User: The target is a 2Fe-2S iron-sulfur cluster-binding protein from Microbacteriaceae.

Target sequence: MTRIVYVLPDGAERLVEASDGESLMRAALQNDISEIVGECGGEMSCGTCHVYIDDAPDGIDPQSRDERELLDMVDSARPSSRLACQIAVRPELAGLCVRIADAQ

Starting antibody Fv: VH: EVQLVQSGAEVKKPGESLKISCKGSGYTSTIRSIGWVRQMPGKGLEWMGIIFLSDSDTRYSPSFQGQVTISADKSITTAYLQWSSLKASDTAMYYCARARPLIGLDYWGQGTLVTVSS VL: DIVMTQTPLSSPVTLGQPASISCRSSQSLDLGKTPLPPSWLQQRPGQPPRLLIYDLSTRASGVPDRFSGSGAGTDFTLKISRVEAEDVGVYYCMQSRYYPPTFGGGTKVEIK

Backbone model:
Amino acid sequence: MTRIVYVLPDGAERLVEASDGESLMRAALQNDISEIVGECGGEMSCGTCHVYIDDAPDGIDPQSRDERELLDMVDSARPSSRLACQIAVRPELAGLCVRIADAQ
Amino acid sequence: EVQLVQSGAEVKKPGESLKISCKGSGYTSTIRSIGWVRQMPGKGLEWMGIIFLSDSDTRYSPSFQGQVTISADKSITTAYLQWSSLKASDTAMYYCARARPLIGLDYWGQGTLVTVSS
Amino acid sequence: DIVMTQTPLSSPVTLGQPASISCRSSQSLDLGKTPLPPSWLQQRPGQPPRLLIYDLSTRASGVPDRFSGSGAGTDFTLKISRVEAEDVGVYYCMQSRYYPPTFGGGTKVEIK
């Protein structure tokens, strides 16, 4: 179990004990953080699991070209933008802050 | 080590504008967000709001929404707290602090005393 | 808004004796799957606040081991096992589980 901190769109904080190997999107949804929509179920065909990660550790899953291209179509995308479905929980991510983007 | 240095004390009259600053030094790459806290004379602590330096995303306490403006200059790791028209009830000590989700407010500025009187 | 109620308001203590500070939240901070316990701050006279405890029981850097935090649900406690002169000040709990973050009203620790 790895501890992840989600910051909701209003600013509230949620601490999640996430299982290693599951995605950041699934960990949030399984813990009743419905502000992450996950419309495509993690297939990376939509931008509904959009988050901001400003202080990513070196061990975080890198952004693929496909992920970058999908995020380029999202108006609220920033350099810190990631798709939560594309990042697996790992022990190296302990204490990671994940800011959930507002739904569009 | 992280340090937050705030601008000096201010004495103002009602209706005047004011912008105070909070500048980070030391390991500034670890300063991702700055919160503002008010302490009225002889009173406890009140959350005002937070700014995320990467994108200036700003979240206000409902009590302070529309009453102040929080802003930042990321290039110099500096946050600002600003009033367009001060009231006597704005007399207080104002602190900035590094905000880190889960941990909270782990490094505090020295405070800026703002005195508003006619 | 979540109300954080601290007791006692004032805690005069003999040097070397323990002090115990209570913080009660108006809603559970660990109800459901995503708990976030309050943090504790110390404000010495004439100084800015200082983080003491976060994540229920984790001491911040430089905080002596005579400070400990505990609790669950709505009831949280800060303990000082042996009060020293430098521990004089006001102690606050702070919650961020719900927006906006809120502080307790403070507990003044003083030497009698």

Model: All complexes here are computed models, so every binding outcome is a prediction rather than a measurement.

User: With the heavy chain (HC), light chain (LC) and target each numbered sequentially, the first trial is HC arginine 32 to histidine. The arginine, in CDR-H1, forms a salt bridge with target Asp55. How's binding affected?

Model: Positively, by prediction, so this becomes the template, the design that further substitutions build on. His32 hydrogen-bonds to target Asp55 and rests against both it and Asp54. A compact ring may fit this acidic loop better than a long, flexible side chain.

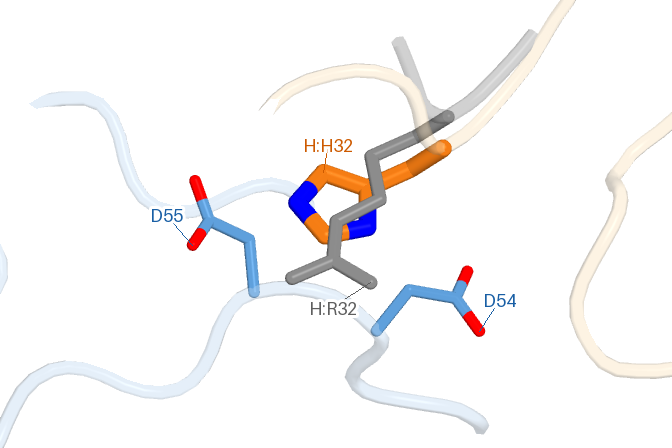
HC arginine 32 to histidine, with the old side chain gray, the new one orange, and target Asp54 and Asp55 blue. Only one of the repeated predictions is pictured each time, with dashes for its possible hydrogen bonds; some don't hold up in repeat predictions, and the text doesn't count them.

User: LC Ser96, in CDR-L3, touches target Glu13 and shares a backbone hydrogen bond with it. Is the interaction likely to be reinforced by serine 96 to alanine?

Model: No, likely left as is, and the template stays. Alanine keeps both contacts, which suggests the serine hydroxyl adds little.

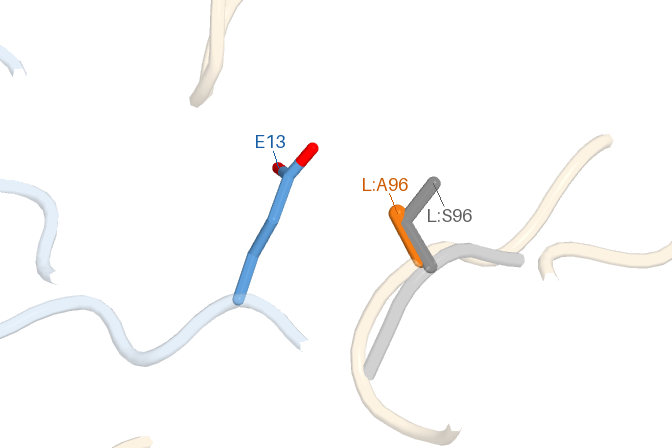
LC serine 96 to alanine, beside target Glu13.

User: What happens to affinity with HC histidine 32 to arginine, HC alanine 99 to arginine, LC leucine 36 to tyrosine and LC threonine 58 to asparagine together? His32 touches target Asp54 and Asp55, Leu36 touches target Glu13, and the others make no consistent contact.

Model: Predicted affinity drops sharply. No reliable binding arrangement emerges, so there are no new contacts to read. Restoring Arg32 undoes an earlier gain, but the starting design docks with it, so the other substitutions probably contribute.

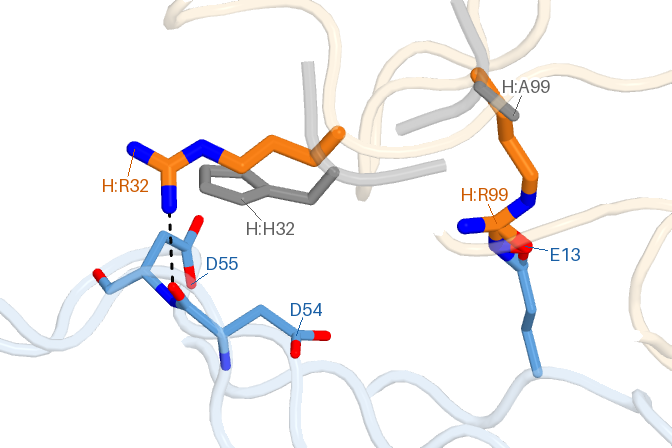
HC histidine 32 to arginine and alanine 99 to arginine, with target Glu13, Asp54 and Asp55.

User: HC Phe52, in CDR-H2, lies against target Arg99. Would the phenylalanine 52 to tyrosine variant bind better or worse than the template?

Model: Neither; it is predicted to bind about the same and isn't kept. Tyrosine still meets Arg99, although HC Leu102 loses contact with target Val5. The aromatic ring seems to be what matters.

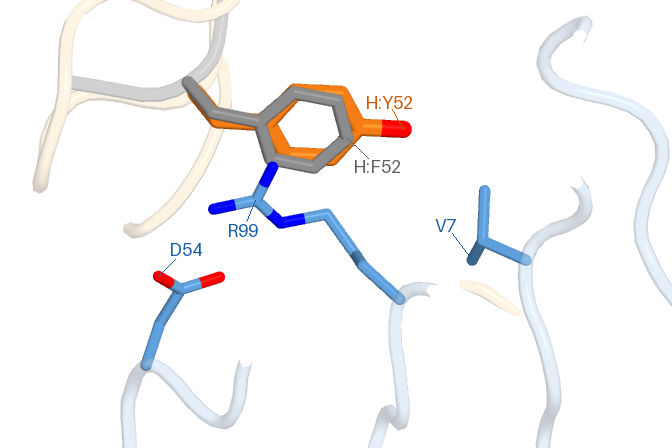
HC phenylalanine 52 to tyrosine, near target Val7, Asp54 and Arg99.

User: How's binding affected by HC aspartate 57 to glutamate plus LC proline 35 to phenylalanine? The aspartate forms a salt bridge with target Arg99, and the proline grazes target Leu15.

Model: Negatively, in the models. Glu57 keeps the bridge and Phe35 still only brushes Leu15, while neighboring LC Thr34 stops packing against that leucine. Losing proline may alter the shape of CDR-L1, but the two effects can't be separated.

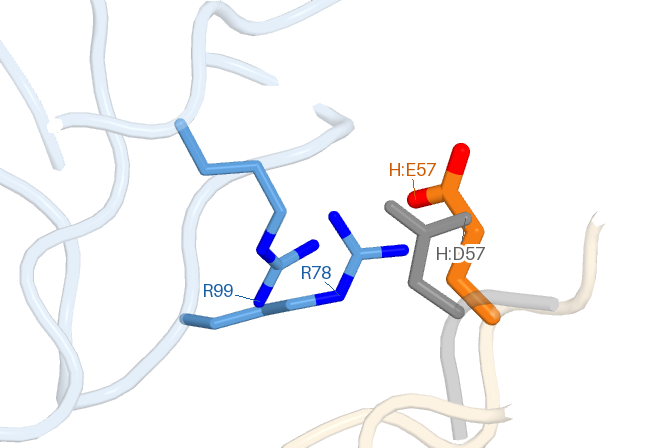
HC aspartate 57 to glutamate, with target Arg78 and Arg99.

User: Is the interaction likely to be reinforced by LC serine 96 to histidine, at the backbone pairing with target Glu13?

Model: No, likely undermined, and badly. The complex can't be modeled with confidence. Since alanine is tolerated, the ring may simply be too bulky where the two backbones meet.

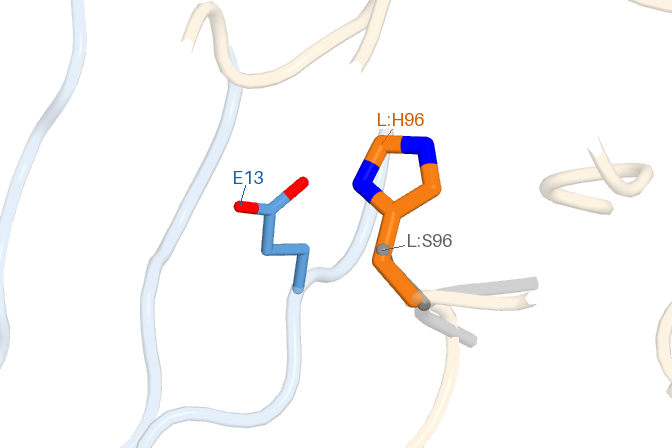
LC serine 96 to histidine, beside target Glu13.

User: LC Lys33 touches target Asn31 and hydrogen-bonds to the backbone of target Gln30. What does lysine 33 to phenylalanine do to affinity, along with LC serine 96 to valine opposite target Glu13?

Model: Greatly reduces it, by prediction, leaving no dependable docking. Phenylalanine can't supply lysine's hydrogen bond, and valine puts a nonpolar branch near a charged glutamate. Either could be responsible.

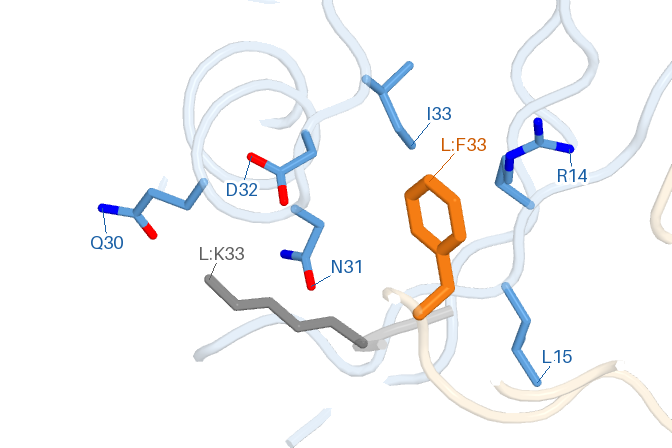
LC lysine 33 to phenylalanine, near target Arg14, Leu15, Gln30 and Asn31.

User: Would HC phenylalanine 52 to aspartate, replacing the ring against target Arg99, bind better or worse than the template?

Model: Far worse, the models predict, and they settle on no clear complex. An opposite charge apparently can't replace the broad face that phenylalanine or tyrosine offers the arginine.

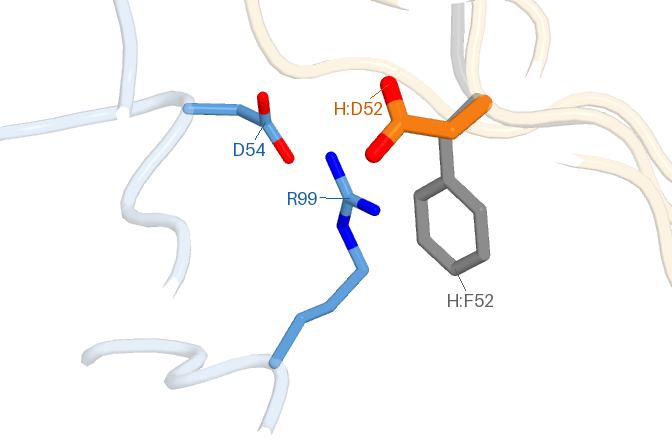
HC phenylalanine 52 to aspartate, laid onto the template's pose, with target Asp54 and Arg99.

User: LC Leu36, in CDR-L1, leans on target Glu13. How's binding affected by leucine 36 to asparagine?

Model: Very negatively, by prediction, with no trustworthy placement of the antibody. Asparagine is similar in size but polar, so nonpolar packing against this target strand probably matters.

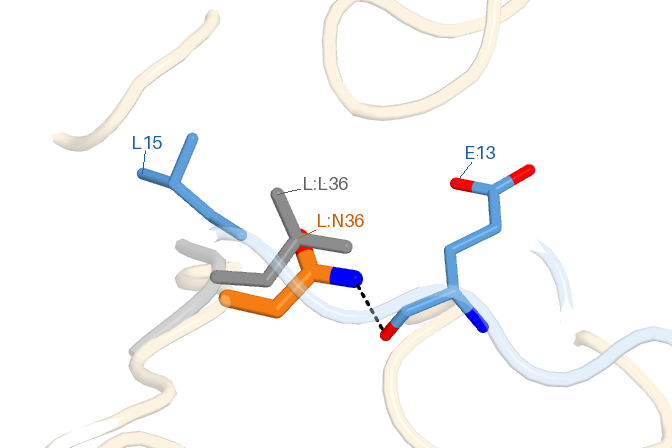
LC leucine 36 to asparagine, with target Glu13 and Leu15.

User: Is the interaction likely to be reinforced by LC serine 96 to lysine with LC tyrosine 99 to isoleucine? The serine pairs with target Glu13, and the tyrosine covers target Asp10, Gly11 and Ala12.

Model: No, likely severely undermined. No convincing complex forms. Lysine may crowd the backbone pairing, and isoleucine lacks a flat ring, but neither is tested alone.

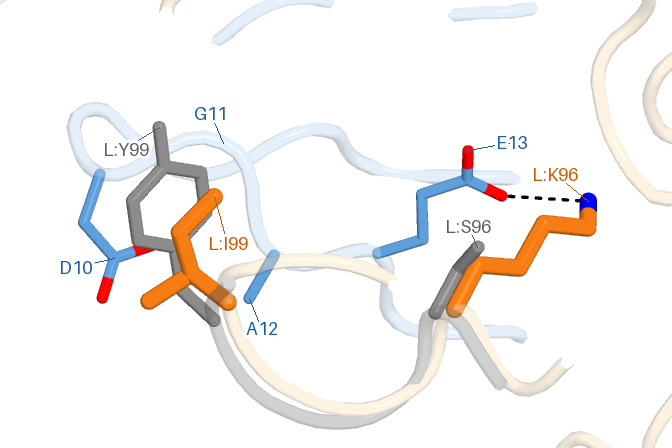
LC tyrosine 99 to isoleucine and serine 96 to lysine, along target Asp10 through Glu13.

User: What do HC aspartate 57 to tryptophan and LC tyrosine 99 to phenylalanine do to affinity? The aspartate bridges to target Arg99, and the tyrosine lies over target Asp10 through Ala12.

Model: They raise predicted affinity, and both enter the template. Trp57 trades the salt bridge for packing against target Val7, Pro9 and Arg99, while Phe99 keeps tyrosine's contacts. HC Arg59 also gains contact with target Asp10 and a salt bridge to target Asp102. Tryptophan's wider coverage is a plausible cause, though the gain belongs to the pair.

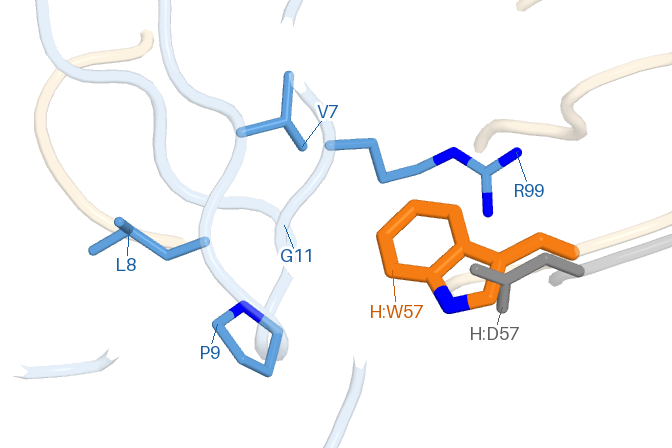
HC aspartate 57 to tryptophan, near target Val7, Pro9 and Arg99.

User: Take HC aspartate 55 to tyrosine with LC proline 35 to isoleucine, leucine 36 to asparagine and serine 96 to lysine. The aspartate touches target Arg78 and bridges to target Arg99, the proline skims target Leu15, and the other two meet target Glu13. Better or worse than the template?

Model: Much worse in predicted binding, with no reliable structure to inspect. Asn36 is already damaging alone in the earlier template and might suffice, so this says little about the others.

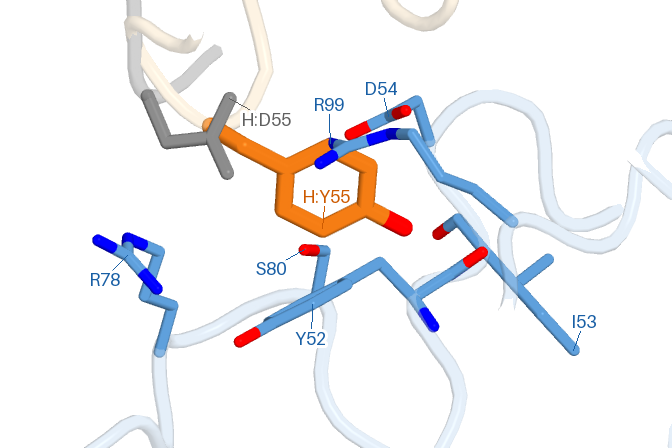
HC aspartate 55 to tyrosine, laid onto the template's pose, near target Asp54, Arg78 and Arg99.

User: How's binding affected by LC leucine 36 to arginine, where the leucine rests on target Glu13?

Model: Very negatively, in the prediction. Arg36 forms a salt bridge with Glu13 and touches target Leu15, but its surroundings shift. HC Leu102 loses its backbone hydrogen bond to Glu13, LC Ser96 swaps packing there for a hydrogen bond, and HC Trp57 leaves target Val7. The new charge pair seems to cost more in fit than it returns.

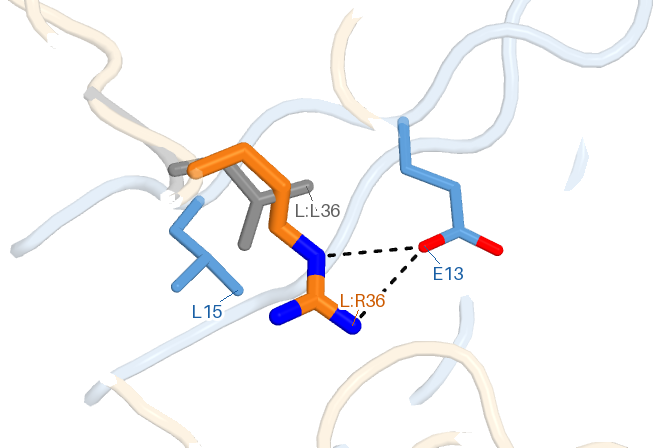
LC leucine 36 to arginine, with target Glu13 and Leu15.

User: Is the interaction likely to be reinforced by HC phenylalanine 52 to tyrosine with LC leucine 36 to isoleucine, serine 96 to threonine and arginine 97 to tyrosine? Phe52 meets target Arg99, and Leu36 and Ser96 meet target Glu13. Arg97 lies against target Arg14, with a backbone hydrogen bond and their like charges close together.

Model: Yes, likely reinforced, and all four join the template. Tyr52 stays on Arg99, Ile36 spans target Glu13 through Leu15, Thr96 adds a hydrogen bond to Glu13, and Tyr97 adds one to Arg14. LC Lys33 lets go of target Gln30 and Asn31. Less repulsion and a closer fit along the strand may explain the gain, though no single substitution can claim it.

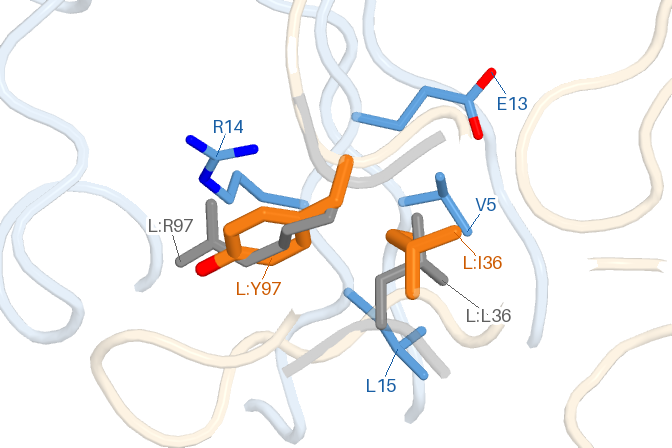
LC arginine 97 to tyrosine and leucine 36 to isoleucine, with target Val5, Glu13, Arg14 and Leu15.

User: What do HC aspartate 55 to glutamate and HC proline 101 to phenylalanine do to affinity? The aspartate engages target Arg78 and Arg99, and the proline, in CDR-H3, sits on target Val5, Val7 and Cys97.

Model: They are expected to reduce it steeply, and the binding mode becomes uncertain. Phenylalanine may overfill proline's hydrophobic patch or reshape the loop, while the longer acid could misplace its charge.

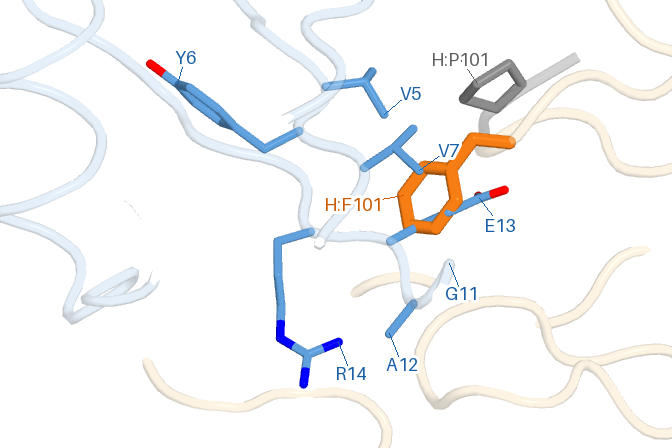
HC proline 101 to phenylalanine, laid onto the template's pose, near target Val5, Val7 and Glu13.

User: HC Trp57 now touches target Pro9 and Arg99, and LC Tyr97 lies against target Arg14 and hydrogen-bonds to it. Would tryptophan 57 to aspartate with tyrosine 97 to arginine bind better or worse?

Model: Worse than the template, by prediction. Asp57 regains its bridge to Arg99, but HC Arg59 loses its bridge to target Asp102, and Arg97 again puts positive charge beside Arg14. This supports the two aromatics jointly, without showing which matters more.

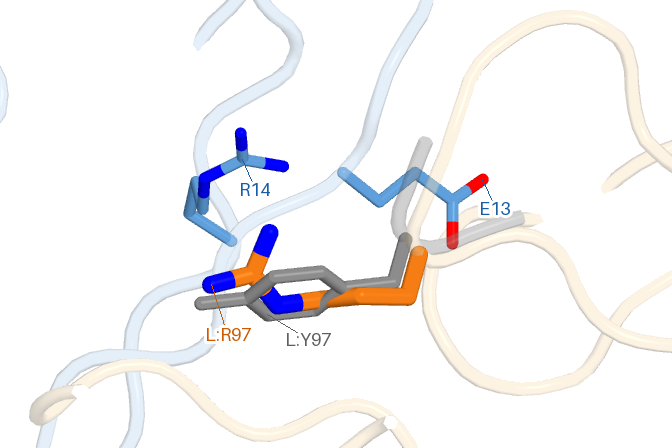
LC tyrosine 97 to arginine, with target Glu13 and Arg14.

User: HC Arg59 hydrogen-bonds to the target's Pro9 backbone, touches its Asp10 and bridges to its Asp102. How's binding affected by arginine 59 to asparagine?

Model: It isn't, really, in the models, so the template keeps arginine. Asn59 makes just a hydrogen bond to the backbone of target Asp10, suggesting that the salt bridge is dispensable.

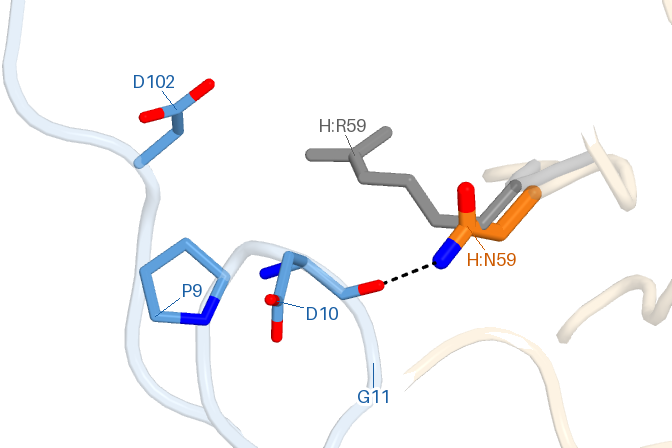
HC arginine 59 to asparagine, with target Pro9, Asp10, Gly11 and Asp102.

User: Is the interaction likely to be reinforced by HC leucine 102 to proline with LC phenylalanine 99 to isoleucine? The leucine touches target Val5 and Leu15 and makes a backbone hydrogen bond to target Glu13. The phenylalanine covers target Asp10 through Ala12.

Model: No, likely heavily undermined. Ile99 keeps the same neighbors, but Pro102 retains only Val5, and LC Tyr97 loses a hydrogen bond to target Arg14. Proline has no backbone NH to donate, which could explain the lost Glu13 bond, though isoleucine may share the blame for the outcome.

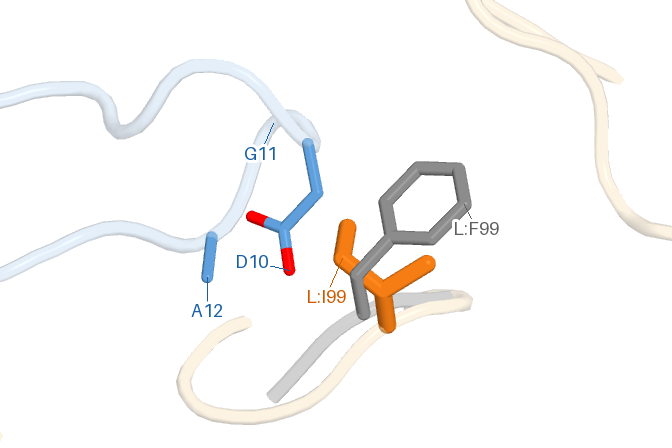
LC phenylalanine 99 to isoleucine, over target Asp10, Gly11 and Ala12.

User: Which design is best overall?

Model: The current template, which is predicted to bind far better than the start. It carries HC His32, Tyr52 and Trp57, and LC Ile36, Thr96, Tyr97 and Phe99.

Final sequence: VH: EVQLVQSGAEVKKPGESLKISCKGSGYTSTIHSIGWVRQMPGKGLEWMGIIYLSDSWTRYSPSFQGQVTISADKSITTAYLQWSSLKASDTAMYYCARARPLIGLDYWGQGTLVTVSS VL: DIVMTQTPLSSPVTLGQPASISCRSSQSLDLGKTPIPPSWLQQRPGQPPRLLIYDLSTRASGVPDRFSGSGAGTDFTLKISRVEAEDVGVYYCMQTYYFPPTFGGGTKVEIK

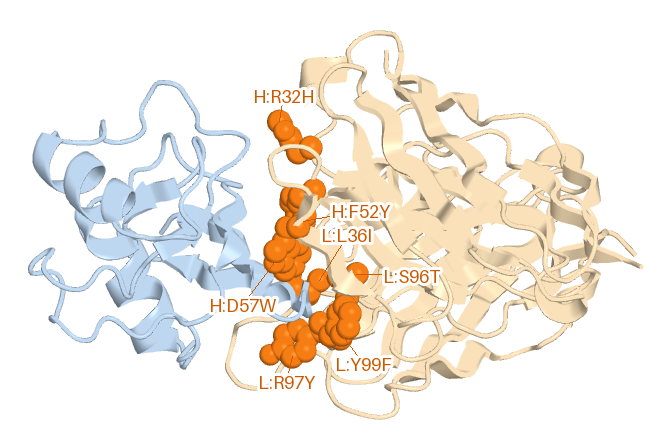
The whole final complex, with the target pale blue, the binder pale orange, and side chains that differ from the start as orange spheres.

User: What does this target want from a binder?

Model: The predictions favor a close fit along target Asp10 through Leu15, held by backbone hydrogen bonds from HC Leu102 and LC Thr34, Thr96 and Tyr97. That means an aliphatic side chain at LC 36, a small one at LC 96, and probably uncharged aromatics at LC 97 and 99.

Around target Arg99, they favor an aromatic ring at HC 52 and, judging from combined substitutions, tryptophan at HC 57. Histidine at HC 32 suits target Asp54 and Asp55. The best model also retains HC Pro101 on the hydrophobic patch and salt bridges from HC Asp55 to target Arg99 and LC Asp55 to target Arg3, though none is tested alone. HC 59 looks more forgiving.

The predictions argue against asparagine or arginine at LC 36, bulk at LC 96, aspartate at HC 52 and, less certainly, proline at HC 102. Above all, they discourage giving up the packing at HC 52 or LC 36 just to match a nearby charge.